# Nanobody substitutions against a sulfhydryl oxidase

Target, a sulfhydryl oxidase from Protostomia (possibly a single domain): MFVGTIGITGCPLDKLSLGRATWSLLHTMAAYYPEKPTAQQQKEMAGFIKGLSTFYPCLPCAIDFRKNLVLNPPELGSRHELSGWLCLQHNLVNKKCHKPLFDCSRVLERWRYGWADGSCDLPGMD

Starting nanobody, numbered sequentially along the chain: DVQLQASGGGSVQAGGSLRLSCVASQNPFSFYLMGWYRQVPGSQRERVALIFRDKPEYAGSVEGRFTISRDNAKNSIYLQMNNLKPEDSAVYYCRAIRYYDYWGQGTQVTVSS

The predicted pose of the binder on its target:
Amino acid sequence: MFVGTIGITGCPLDKLSLGRATWSLLHTMAAYYPEKPTAQQQKEMAGFIKGLSTFYPCLPCAIDFRKNLVLNPPELGSRHELSGWLCLQHNLVNKKCHKPLFDCSRVLERWRYGWADGSCDLPGMD
Amino acid sequence: DVQLQASGGGSVQAGGSLRLSCVASQNPFSFYLMGWYRQVPGSQRERVALIFRDKPEYAGSVEGRFTISRDNAKNSIYLQMNNLKPEDSAVYYCRAIRYYDYWGQGTQVTVSS
């Protein structure tokens, strides 16, 4: 059953729905990040990530993310670096939440190009 | 866990060449995103080259001089370093990424003027 619209009549997102939406946005931004980013683009992405860590409305989540940023600074030098880095951070959270880990060598297939087997070409696929 | 062994470092004069090798202990090696990074004392590790499937990617400072390659049959990646400069002196590390990342032990490269 497909939901046809998401309108203004929806409810506030819960913690899990907000997390899923946030990760989806971040992974997509990383997958479309420049292959050879300029120094200014790297600075802007660093600022965005820092801002997210400051204002994310789940305090334990934000604290944990800030700790991870100190231990594993963002790798902003290319699309592959940023996408891989973000995937590795996501797996730290997945492990902590007892969720399956994602294969970070396939992160661009997941968030930009689709799977090679064509499964993303069908209706109702993620 | 993947264990990585980097080798091939050494001392050369500027303009010279070296070839680094990194052997992975575990299969399937072909499923990993692989790369070379380097570090000088007091700095963070920096990307030198990555190989994503069969597509290489290079830092601007080494493009045209370095070549990364992969031999899945030998569970190995290589870094061919040509026209070496003193600023290429560093400890070079290989890295494998899938669910987590794994780092090899470093191999020292020293380029004399």

All structures and binding outcomes here were predicted computationally, and none was measured in an experiment.

Step 1. With tryptophan in place of the nanobody's Tyr99 and lysine in place of Asp101, the design ranked far lower. In CDR3, Tyr99 had rested against target Leu101, Phe102 and Asp103, with a backbone hydrogen bond to Asn91, while the nanobody's Asp101 lay against target Leu88. The variant could not be placed reliably, perhaps because of the larger ring or the reversed charge. The starting nanobody remained the working design.

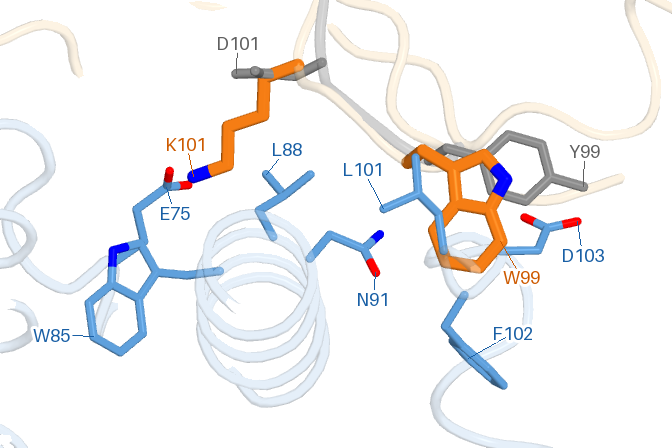
Tryptophan at 99 and lysine at 101, overlaid on the earlier pose near target Leu88, Asn91 and Leu101, with old side chains gray, new ones orange and target residues blue. Only one of the repeated predictions is pictured each time, with dashes for its possible hydrogen bonds; the description keeps to bonds found in a majority of the models.

Step 2. Tyrosine in place of Arg53 and isoleucine in place of Arg95 came out far behind in the prediction. Arg53, in CDR2, had no stable contact, but Arg95, in CDR3, had formed a salt bridge with target Glu75. Isoleucine cannot pair with a carboxylate, which may explain why no dependable complex emerged.

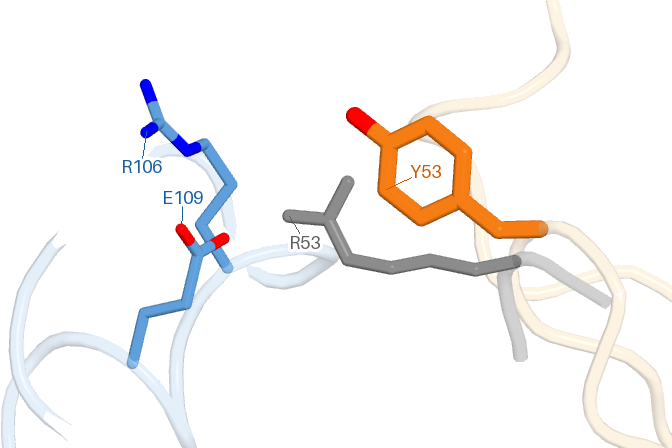
Tyrosine at 53, overlaid on the earlier pose near target Arg106 and Glu109.

Step 3. Threonine in place of Tyr99, with leucine in place of Tyr100, underperformed badly in silico. Both tyrosines had leaned on target Leu101, and without them the docking was uncertain. Threonine was probably too small to cover the stretch of target loop that Tyr99 had spanned.

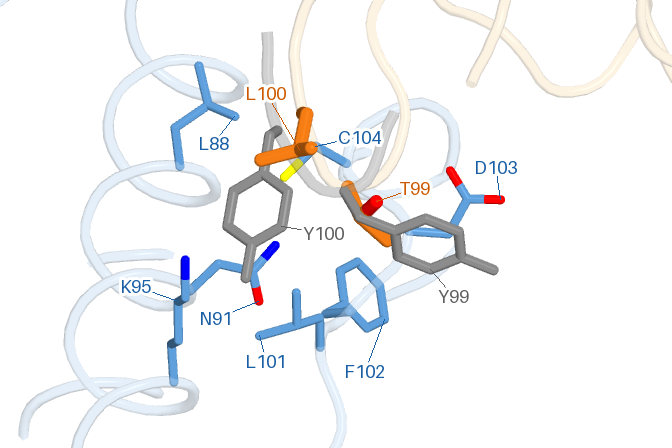
Threonine at 99 and leucine at 100 near target Asn91, Leu101 and Phe102.

Step 4. With histidine in place of Arg98 and leucine in place of Tyr100, the modelled interface improved, and this became the working design. Histidine exchanged the salt bridge to target Asp103 for a hydrogen bond and kept the main-chain bond to Cys104. Leucine maintained the contact with target Leu101, a natural hydrophobic partner. In CDR1, Tyr32 gained contacts with target His80 and Gly84, while the nanobody's Phe52 left target Ser105. Leucine's acceptability here pointed to threonine as the likelier problem in step 3.

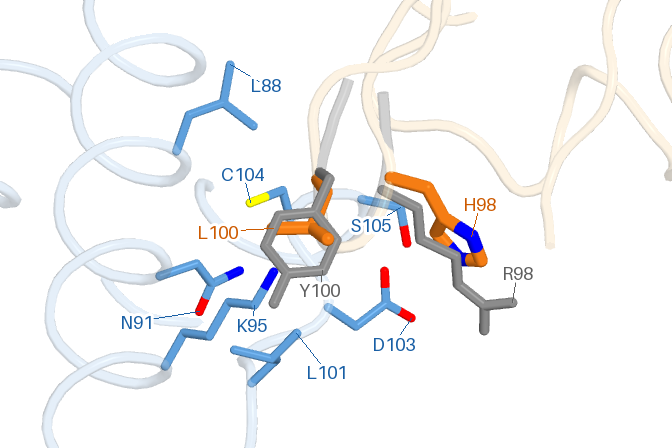
Histidine at 98 and leucine at 100 near target Leu101, Asp103 and Cys104.

Step 5. Tyrosine in place of Phe31, lysine in place of Arg53 and glutamate in place of Tyr99 ranked lower. Position 31 still only grazed target Ser105, and lysine lost Arg53's hydrogen bond to that residue's backbone. Glutamate kept the contacts with target Asn91 and Leu101 but not Phe102 or Asp103, although the nanobody's His98 now pressed against Asp103. An acid probably made a poor replacement for a ring beside that aspartate.

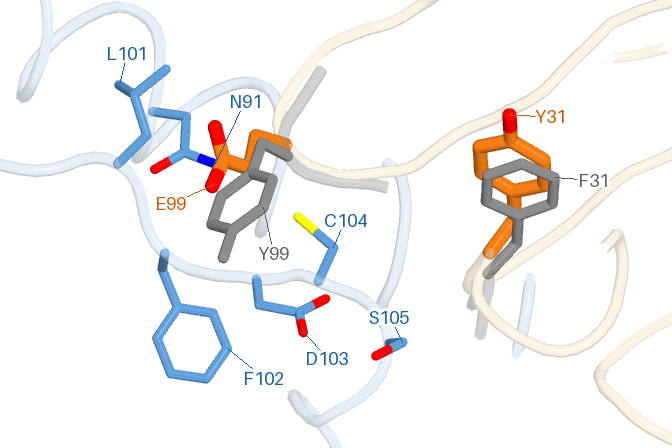
Glutamate at 99 and tyrosine at 31 near target Leu101, Asp103 and Ser105.

Step 6. Predicted affinity was far lower with proline in place of Arg53 and tyrosine in place of Leu100. Arg53 had bonded to target Ser105 and Leu100 had touched target Leu101, whereas the variant found no convincing placement. Tyrosine had made that same Leu101 contact in the starting design, so the contacts did not readily explain so large a drop.

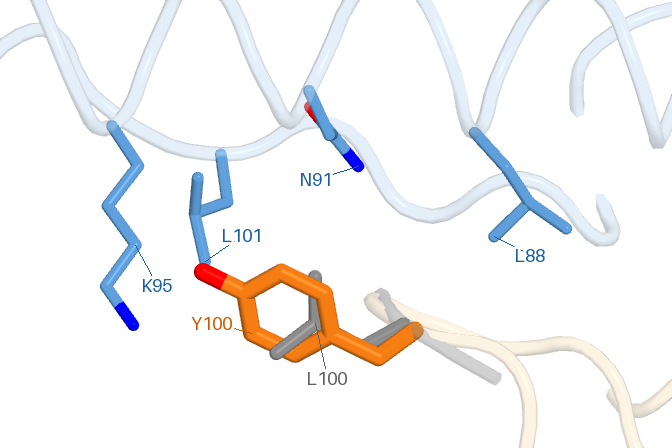
Tyrosine at 100 near target Leu88, Lys95 and Leu101.

Step 7. Alanine in place of Tyr32 and phenylalanine in place of Leu50 made the modelled interface deteriorate sharply, leaving no trustworthy complex. Tyr32 had hydrogen-bonded to the backbone of target His80 and nestled among His80, Gly84, Cys104, Ser105, Val107 and Leu108, a space that a methyl group could hardly fill. Leu50, in CDR2, had rested against target Glu81, where a ring may have been too bulky.

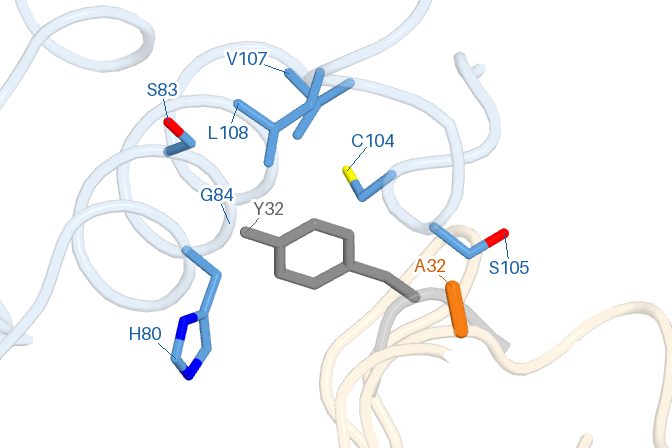
Alanine at 32 near target His80, Gly84 and Val107.

Step 8. Histidine in place of Ser30, with valine in place of Ile97, came out behind in the prediction. Ser30 had brushed target Ser105, and histidine brushed both Ser105 and Asp103. Valine still met target Leu88, though perhaps less snugly than the longer isoleucine. The nanobody's Arg53 also lost its bond to target Ser105.

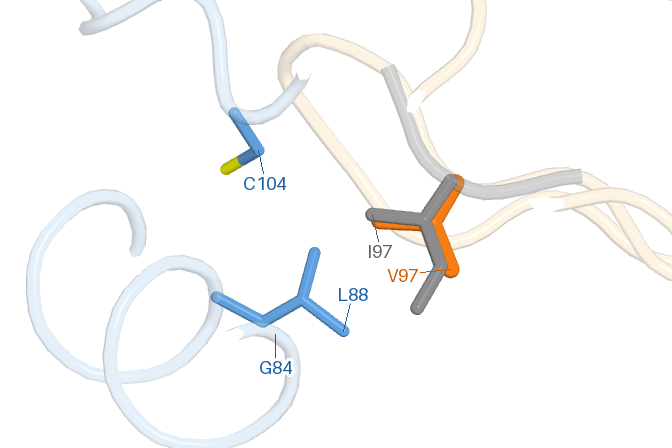
Valine at 97 near target Gly84, Leu88 and Cys104.

Step 9. The design with glutamate in place of Tyr32 and phenylalanine in place of Leu50 ranked much lower. Its placement was unreliable, and a charged group plausibly suited Tyr32's partly hydrophobic niche poorly. Because step 7 also carried phenylalanine at 50, neither step isolated the importance of Tyr32.

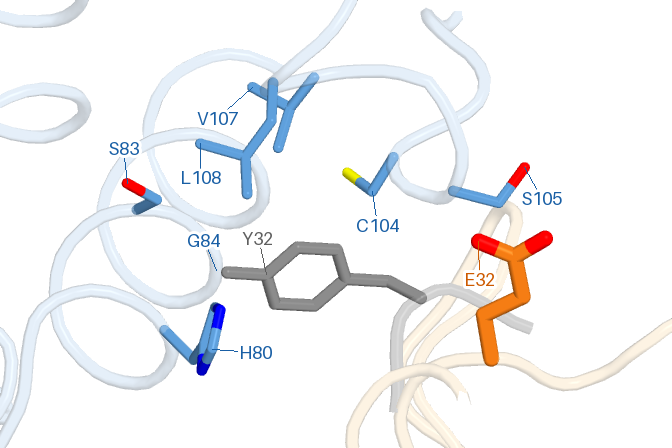
Glutamate at 32, overlaid on the earlier pose near target His80, Gly84 and Val107.

Step 10. Glutamate in place of Ile97 and phenylalanine in place of Tyr99 underperformed severely in silico, with no settled binding mode. Glutamate put a charge where isoleucine had met the hydrophobic target Leu88, which was probably costly. Phenylalanine removed only a hydroxyl, but its own effect could not be separated.

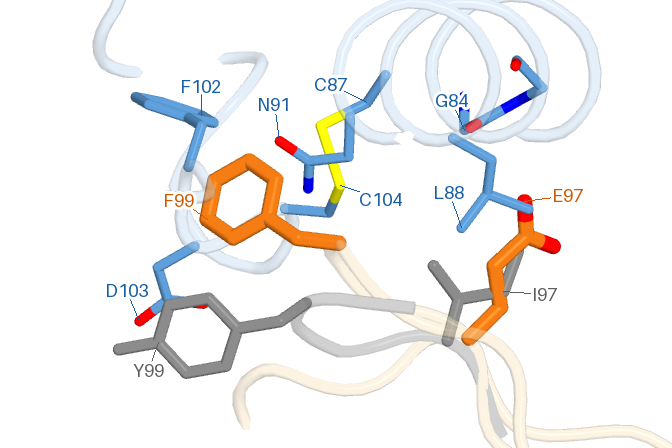
Phenylalanine at 99 and glutamate at 97, overlaid on the earlier pose near target Leu88, Asn91 and Phe102.

Step 11. With phenylalanine in place of Leu50 and lysine in place of Arg95, predicted affinity was much lower. Lysine preserved the charge that had paired with target Glu75, yet the docking was again uncertain. Its shorter reach may have mattered, but phenylalanine at 50, beside target Glu81, had now accompanied a large drop every time it appeared.

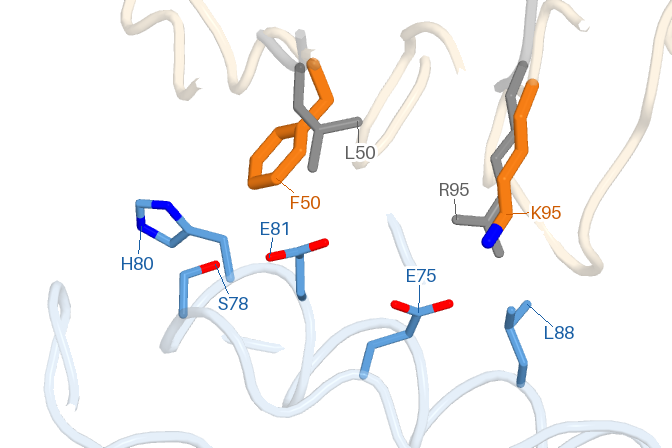
Phenylalanine at 50 and lysine at 95 near target Glu75, His80 and Glu81.

Step 12. Proline in place of Ile97 and leucine in place of Tyr99 fell far behind in the prediction. No reliable complex formed. Proline may have bent CDR3 away from target Leu88, and leucine lacked the flat face that tyrosine had laid along target Leu101 to Asp103.

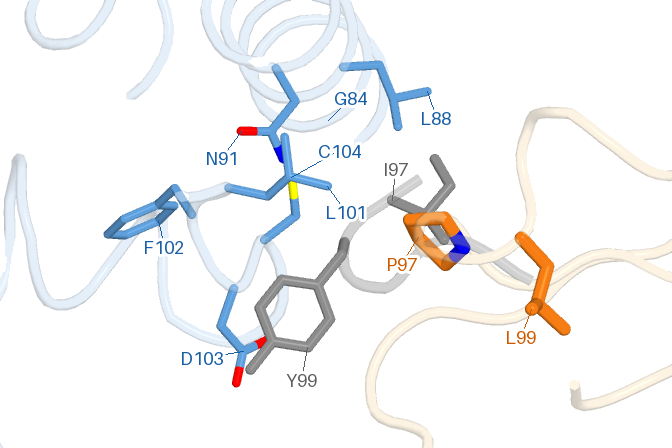
Leucine at 99 and proline at 97, overlaid on the earlier pose near target Leu88, Leu101 and Phe102.

Step 13. Glycine in place of Phe31, histidine in place of Tyr99 and tryptophan in place of Leu100 ranked lower. Glycine turned a glancing contact with target Ser105 into a backbone hydrogen bond, histidine kept tyrosine's partners, and tryptophan reached beyond target Leu101 to Asn91, Leu92 and Lys95. The nanobody's Leu33, Tyr37 and Arg53 also engaged target Ser105, Glu81 and Glu109, respectively. However, Tyr32 lost its hold on target His80 and Gly84, which may have outweighed these additions.

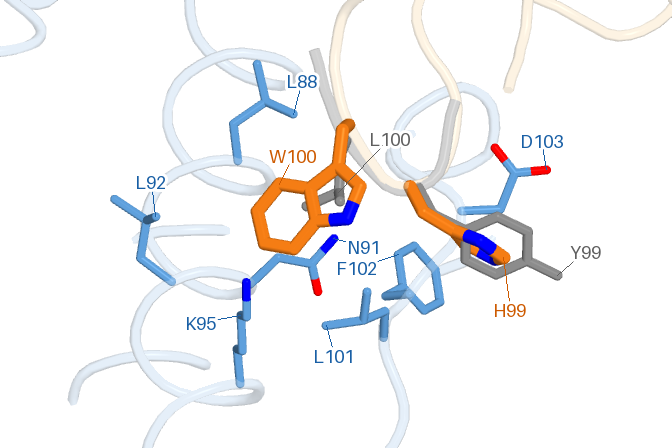
Histidine at 99 and tryptophan at 100 near target Asn91, Lys95 and Leu101.

Step 14. The modelled interface deteriorated greatly with alanine in place of Phe31 and asparagine in place of Leu100. Phe31 had only skimmed target Ser105, so the likelier cause of the uncertain docking was a small polar amide facing hydrophobic target Leu101.

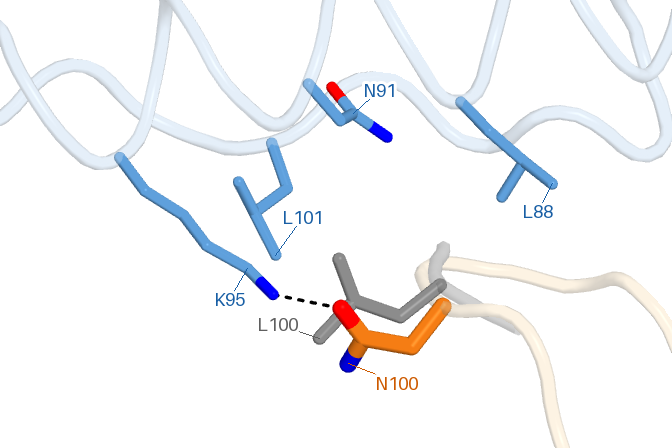
Asparagine at 100 near target Leu88, Lys95 and Leu101.

Step 15. Alanine in place of Lys55 and isoleucine in place of Pro56 outperformed the working design in silico and replaced it. Lysine's salt bridge to target Glu35 gave way to a faint contact with target His80, and position 56 had no lasting partner before or after. The neighbouring Asp54 gained a hydrogen bond to target His80, while the nanobody's Tyr32 and Phe52 left target Leu108. Removing the rigid proline may have let CDR2 settle differently.

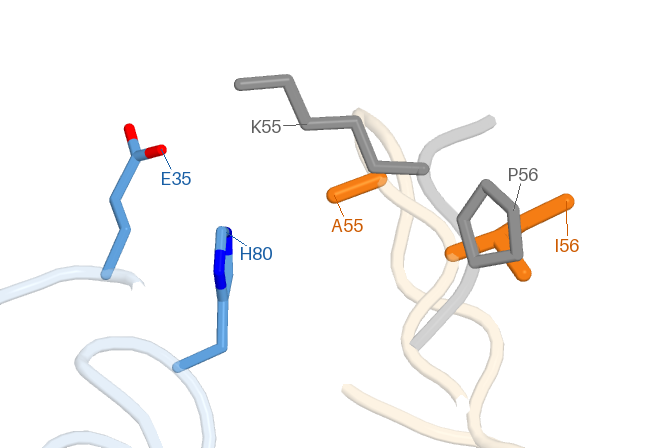
Alanine at 55 and isoleucine at 56 near target Glu35 and His80.

Step 16. Glutamine in place of Leu33, proline in place of Arg53 and arginine in place of His98 came out ahead in the prediction and became the working design. Position 33 had no stable contact either way, and proline gave up Arg53's hydrogen bond to target Ser105. Histidine had by then retained only its main-chain bond to target Cys104; arginine kept it and restored the packing and salt bridge with Asp103. That was a plausible, though unisolated, source of the gain. Proline at 53 was tolerated here, so its effect in step 6 presumably depended on the accompanying residues.

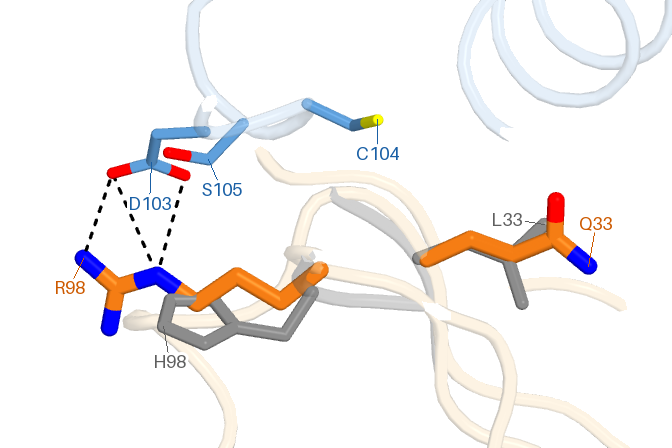
Arginine at 98 and glutamine at 33 near target Asp103, Cys104 and Ser105.

The design from step 16 was the best overall, ranking far higher than the start with a confidently predicted interface. It differed from the start by Gln33, Pro53, Ala55, Ile56 and Leu100.

Final nanobody: DVQLQASGGGSVQAGGSLRLSCVASQNPFSFYQMGWYRQVPGSQRERVALIFPDAIEYAGSVEGRFTISRDNAKNSIYLQMNNLKPEDSAVYYCRAIRYLDYWGQGTQVTVSS

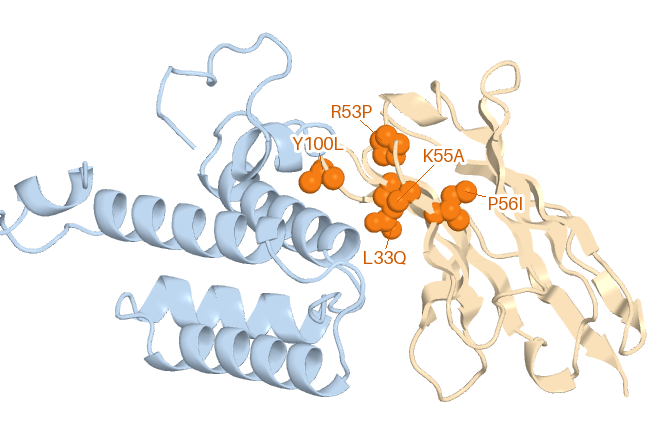
The final complex, with the target pale blue, the nanobody pale orange and side chains that differ from the start as orange spheres.

For this target, the predictions favored a CDR3 with hydrophobic Ile97 against target Leu88, aromatic Tyr99 along target Leu101 to Asp103, and Leu100 against target Leu101. Arg95 and Arg98 in CDR3 and Arg47 in the framework answered the target's acidic Glu75, Asp103 and Glu81, respectively, though histidine was also acceptable at 98. Tyr32 filled the niche around target His80, Gly84 and Val107. In CDR2, Leu50 met target Glu81, Phe52 lay against target His80, and the polar Asp54 and Glu57 hydrogen-bonded to that histidine.

The predictions disfavored designs with phenylalanine at 50, alanine or glutamate at 32, asparagine at 100, or any tested replacement at 95, 97 or 99. Because substitutions always came in groups, these are cautions about combinations more than verdicts on single residues. Positions 33, 53, 55 and 56, with little or no contact in the final complex, appeared to offer more freedom.